User: The target is a DUF3293 domain-containing protein from Shewanella.

Target sequence: MDVGFNQLWQHYQNSCFLLTQCLNPPCSFAIITASNPLGTILSTSQNRLRDKQLQRDIHQSGCAYRALVGASLDLQHMEKSWAIYMDQQTAYQLAHKYQQNAFYFVEEGNIQLLPCHCDAQPVQMGPFEQFVRIVEELPEIHD

Starting nanobody, numbered sequentially along the chain: QVQLQESGGGLVQAGGSLRLSCAASGNTSSLPVMGWYRQAPGKEREFVAAISWNGITLYADSVKGRFTISRDNAKNTVYLQMNSLKPEDTAVYYCASPGLAYWGQGTQVTVSS

Predicted starting complex, target first:
Amino acid sequence: MDVGFNQLWQHYQNSCFLLTQCLNPPCSFAIITASNPLGTILSTSQNRLRDKQLQRDIHQSGCAYRALVGASLDLQHMEKSWAIYMDQQTAYQLAHKYQQNAFYFVEEGNIQLLPCHCDAQPVQMGPFEQFVRIVEELPEIHD
Amino acid sequence: QVQLQESGGGLVQAGGSLRLSCAASGNTSSLPVMGWYRQAPGKEREFVAAISWNGITLYADSVKGRFTISRDNAKNTVYLQMNSLKPEDTAVYYCASPGLAYWGQGTQVTVSS
Repeated sequence: MDVGFNQLWQHYQNSCFLLTQCLNPPCSFAIITASNPLGTILSTSQNRLRDKQLQRDIHQSGCAYRALVGASLDLQHMEKSWAIYMDQQTAYQLAHKYQQNAFYFVEEGNIQLLPCHCDAQPVQMGPFEQFVRIVEELPEIHD
Repeated sequence: QVQLQESGGGLVQAGGSLRLSCAASGNTSSLPVMGWYRQAPGKEREFVAAISWNGITLYADSVKGRFTISRDNAKNTVYLQMNSLKPEDTAVYYCASPGLAYWGQGTQVTVSS
């Protein structure tokens, strides 16, 4: 059974973020992945190439960044992602370049889900720390 | 690596109940979410239910109100309590990890009329 976009949007709101260190505000940051553009599941090797390109773009921007892994509550997605200390409009352009339905923006310790290649409304998700699990090392993502 | 082992399946009459378990072992710190998919003969596997490490749950519409997922983080185990079972719930039930990276071998649930 196809998952409708509304169900996908609900799943985005319950993502879990795996980090090796706490990301303590006061700074604002975006969470962006290059994986699985428009929700289309790509191979692990395709997603690694996209991740490498995204990392190069972030590096060239001069913004501070940190690796993380996002996992969706419906188990369908576990995606290499980046916390990137950039403003919301710049983050939107970057997520748009990588054909993402949405990205996250954390401001004053609160995370929101922001639409990109879709028509949904922004969602305030609450305190970012409620979605975070600190791990010793990030898991590898396999086919 | 993570290993997932299901148990608790069986044959039950419609209206009955079963409780499935999934024990996780290995590098379980990478399991912020665990859950269940199922696959009936001739059909694609479908999402059933999932639970995050801090207790947030998600259910497929077809099982809401009848199935309850829970987890015991100390035992790295999730449970699926299945009540008011219907013949259309007949399937192999698989425990799954995030990104669908790891699956158990599955446990058969058969609901007879």

Advisor: All structures and binding effects here are computed, not measured, and reflect how a prediction model judges the interface.

User: What does L100->I do in the binder's CDR3?

Advisor: The mutant ranks about level with the start, which remains the running best. L100 packs against target L75 and Q76 and makes a backbone hydrogen bond with L75, whereas isoleucine has no consistent contact. The pose shifts: binder S30 and L31 gain contacts around target V132 and R133, while P32, V33 and W53 lose some packing. These changes may cancel out.

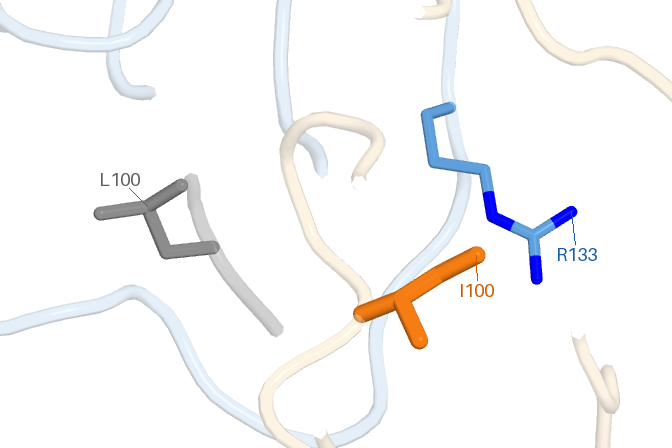
L100->I near target R133, with the old binder laid onto the new pose, the old side chain gray, the new one orange and target residues blue. Each close-up shows one of several predicted models, with close polar atoms joined by dashes; only those that persist from model to model count as bonds in the text.

User: And P32->Y, in CDR1?

Advisor: It scores far below the start. The compact proline rests against L18 on a target strand. With tyrosine, no reliable binding arrangement emerges, so its contacts are unknown. The large ring may not fit, or the loop may need proline's rigidity.

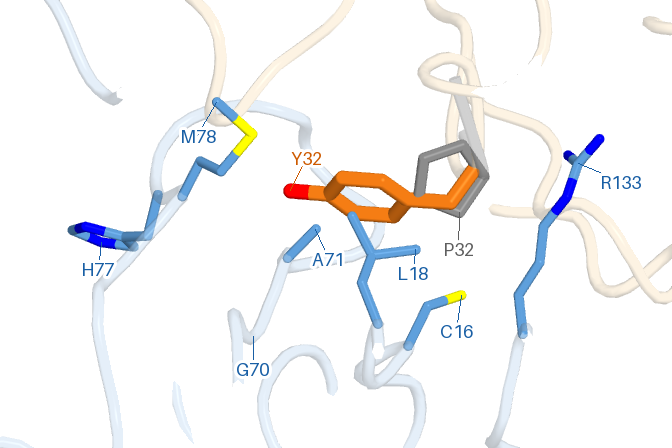
P32->Y laid onto the earlier pose, near target C16, L18 and M78.

User: How does G99->Y in CDR3 fare?

Advisor: Computed binding goes down sharply. G99 makes a backbone hydrogen bond with target L75, and the tyrosine mutant cannot be placed with confidence. Having no side chain probably lets glycine bring the two backbones together.

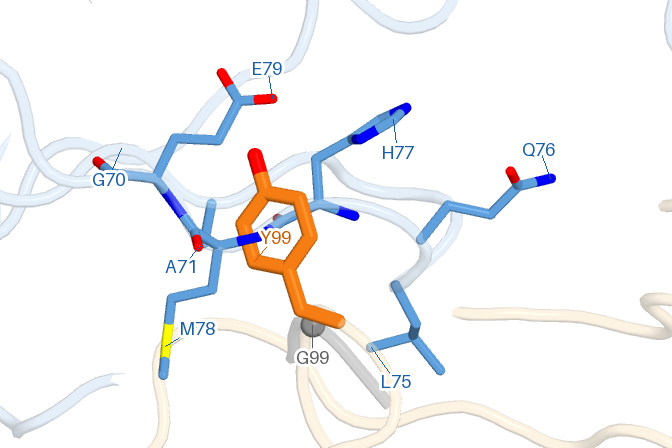
G99->Y laid onto the earlier pose, near target L75, Q76 and H77.

User: What about I56->R, in CDR2?

Advisor: This is a far better predicted binder and becomes the running best. Isoleucine only grazes target N14 and L73. Arginine hydrogen-bonds to the backbone of target N14 and S15 and packs against N14 and F131, although binder V33 loses its contact with target C16. A long side chain tipped with hydrogen-bond donors seems well suited to reaching these backbone carbonyls.

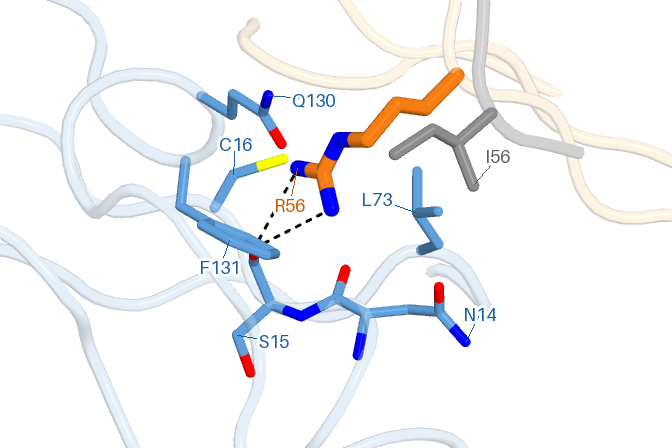
I56->R with target N14, S15 and F131.

User: With R56 in place, what does P98->D do in CDR3?

Advisor: The mutant ranks far worse than the running best. Proline packs against target A71, L75 and M78, which aspartate hardly reaches, and binder V33 regaining target C16 does not compensate. The likely cost is a negative charge beside a nonpolar patch, with no partner to replace the water around it.

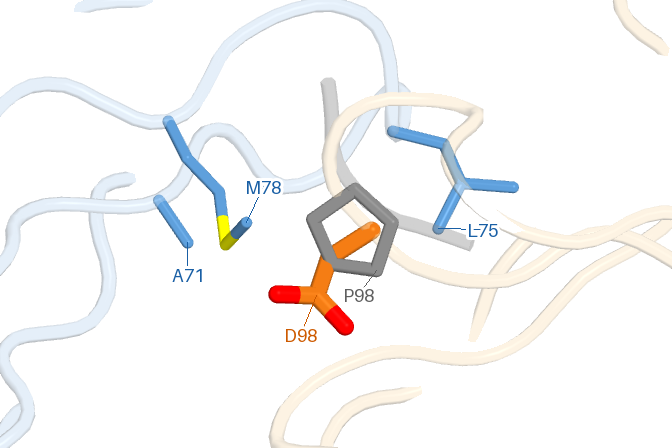
P98->D with target A71, L75 and M78.

User: What happens with L58->F in CDR2?

Advisor: By the score it is greatly inferior. Leucine lies against L73 and D74 in a target loop, while the phenylalanine mutant has no dependable predicted arrangement. Both residues are hydrophobic, so the larger, flat ring is the probable difficulty.

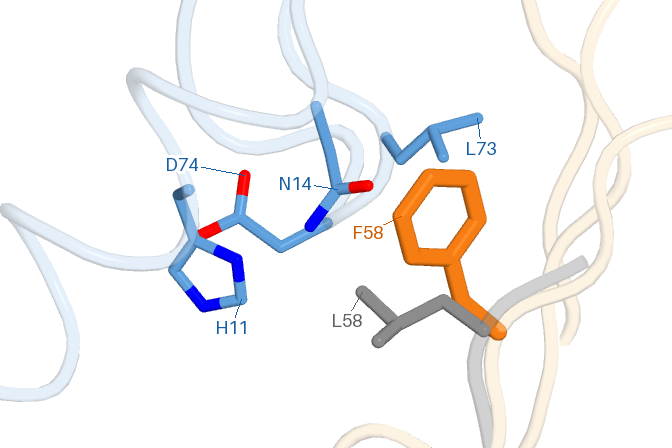
L58->F laid onto the earlier pose, near target L73 and D74.

User: And P98->A?

Advisor: Computed binding is essentially unchanged, so the running best keeps proline. Of proline's target partners A71, L75 and M78, alanine retains only M78, and binder S30 loses target P139. Since reduced packing is tolerated here, aspartate's charge looks the more likely cause of its penalty.

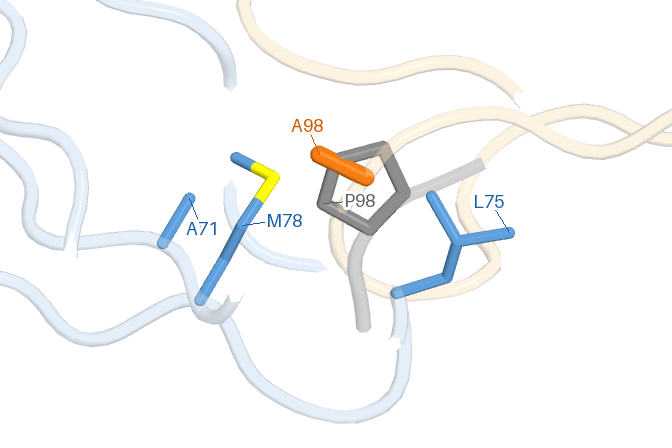
P98->A with target A71, L75 and M78.

User: How does W53->Q in CDR2 compare?

Advisor: It scores far below the running best. Tryptophan packs against V132 and R133 on a target strand, and with glutamine the prediction finds no convincing placement. A smaller polar side chain presumably cannot replace that broad aromatic surface.

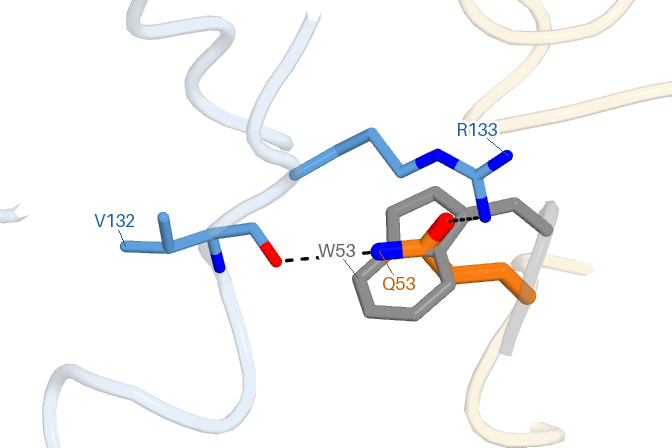
W53->Q with target V132 and R133.

User: What comes of A101->Q, in CDR3?

Advisor: Computed binding goes up, and this mutant, which also carries R56, is the new running best. Alanine touches only target H142. Glutamine packs against target M78, I141 and H142 and hydrogen-bonds to the backbone of E140 and H142. Its reach and its amide, which can both donate and accept hydrogen bonds, appear to suit the target's C-terminal tail. Elsewhere, binder V33 regains target C16 and binder P98 loses target M78.

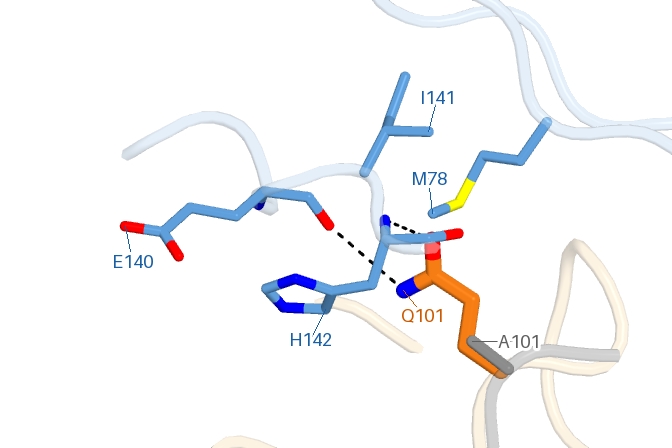
A101->Q with target M78, E140, I141 and H142.

User: From there, what does Q101->R give?

Advisor: A poorer predicted binder. Arginine still bonds to the backbone of target E140, and both packs against and hydrogen-bonds to H142, but it gives up M78, I141 and the H142 backbone bond. Binder S30 also loses target P139, and binder R56 loses its bond to target N14. The longer, charged side chain seems to fit the tail less closely.

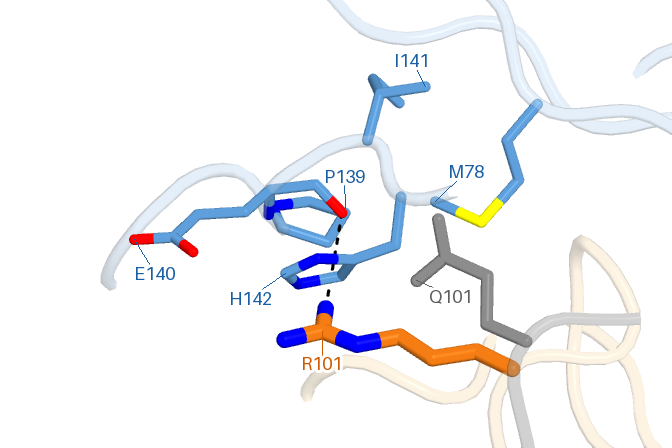
Q101->R with target M78, E140, I141 and H142.

User: And Q101->V?

Advisor: This ranks worse than the running best, so glutamine stays. Valine keeps only the packing against target H142. It is short and has no side-chain hydrogen-bonding groups, which probably explains the lost bonds to the tail and the lost contact with target M78 and I141.

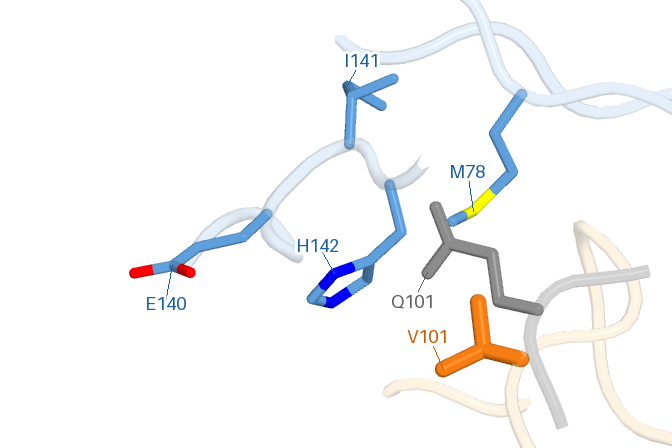
Q101->V with target M78, E140, I141 and H142.

User: What does P98->A do now that Q101 is present?

Advisor: It scores about the same as the running best and is not kept. Proline here packs only against target L75, and alanine merely brushes A71, L75 and M78. Close packing at this position appears to contribute little.

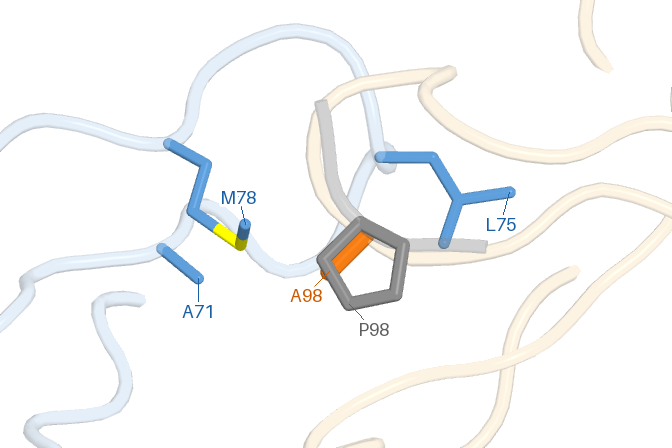
P98->A in the Q101 design, with target A71, L75 and M78.

User: How about N54->Y in CDR2?

Advisor: Computed binding goes down. Asparagine hydrogen-bonds to the backbone of target Q130, whereas tyrosine bonds to that of V132. Binder R56 gains a bond to the backbone of target Q13, but binder W53 loses its packing against target C16, F131 and V132. The bulky ring may unseat the neighbouring tryptophan, costing more than the new bonds return.

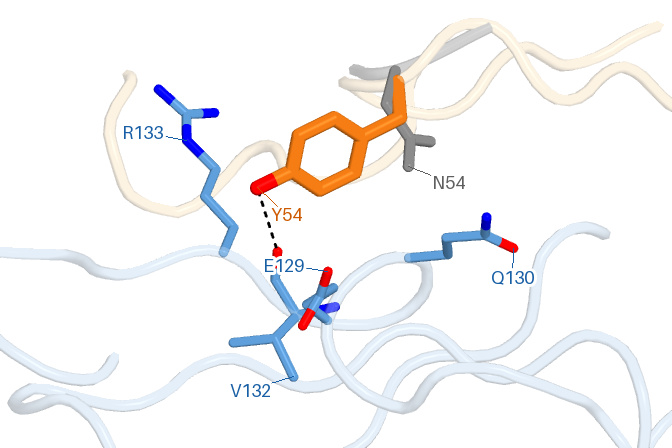
N54->Y with target Q130, V132 and R133.

User: Where does S52->E, also in CDR2, rank?

Advisor: Far below the running best. Serine makes only slight contact with target C16 and L73, and the glutamate mutant yields no trustworthy arrangement. A lightly used position need not have room to spare: a longer, charged side chain may be hard to accommodate beside these nonpolar residues.

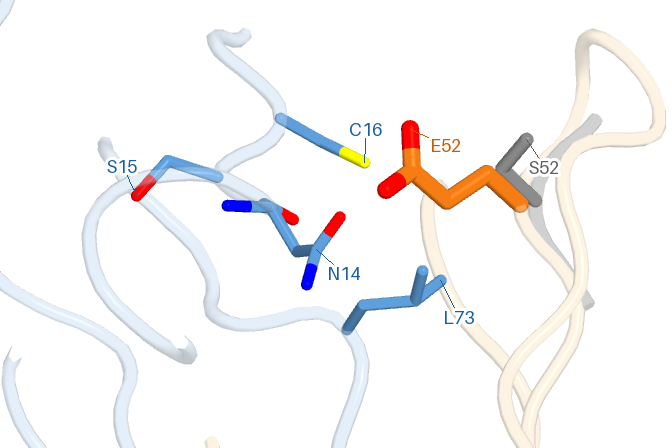
S52->E laid onto the earlier pose, near target C16 and L73.

User: What is the effect of L31->I in CDR1?

Advisor: The mutant is a much poorer predicted binder. L31 has a backbone hydrogen bond to target R133, and with isoleucine the complex is not confidently predicted. The contacts do not explain so large a drop, though branching next to the backbone might alter the loop's shape.

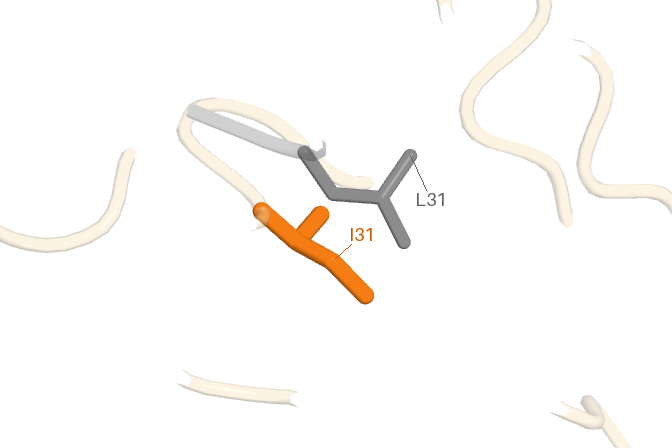
L31->I, with no target residue close enough to be drawn.

User: And V33->I, in the same loop?

Advisor: It ranks level with the running best, which keeps valine. Isoleucine preserves the packing against target C16, L73 and L75 and adds A71. Binder L31 loses its bond to target R133, while binder R71 no longer sits near that like-charged residue. The gains and losses may balance.

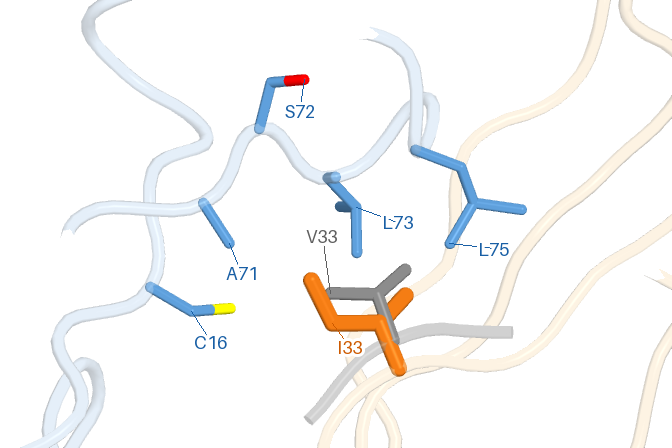
V33->I with target C16, A71, L73 and L75.

User: Which design is best overall?

Advisor: The one carrying I56->R + A101->Q. It ranks far better than the start, and its predicted interface is moderately confident.

Final sequence: QVQLQESGGGLVQAGGSLRLSCAASGNTSSLPVMGWYRQAPGKEREFVAAISWNGRTLYADSVKGRFTISRDNAKNTVYLQMNSLKPEDTAVYYCASPGLQYWGQGTQVTVSS

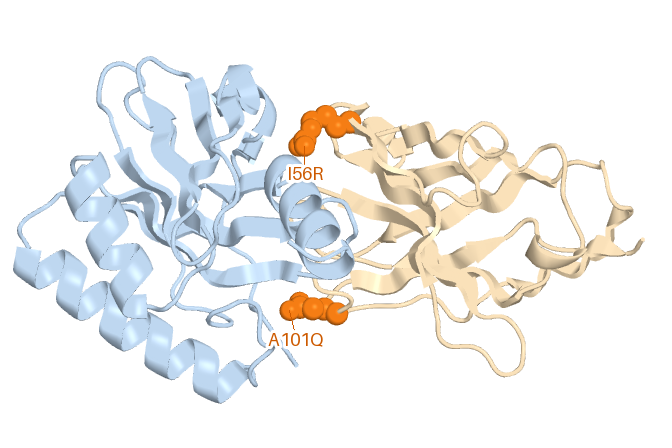
The whole final complex, with the target pale blue, the binder pale orange and the side chains that differ from the start as orange spheres.

User: What does this target want from a binder?

Advisor: The predictions favor a close-fitting nonpolar centre with hydrogen bonds to the target's backbone around it. Binder V33, A50 and L58 and framework Y37 and F47 cover the target's L73 to L75 loop, G99 and L100 pair with the L75 backbone, and the aromatic W53 lies against target C16 and F131 to R133.

The favored additions are long polar side chains where the originals make little contact: arginine at binder position 56 for the target's N14 and S15 backbone, and glutamine at 101 for its E140 to H142 tail, where alanine, valine and arginine all rank worse.

Binder position 98 accepts proline or alanine, 33 accepts valine or isoleucine, and 100 tolerates isoleucine with a shifted pose. The predictions favor keeping L31 and W53, and avoiding aromatic bulk in place of P32, N54, L58 or G99 and acidic side chains in place of S52 or P98.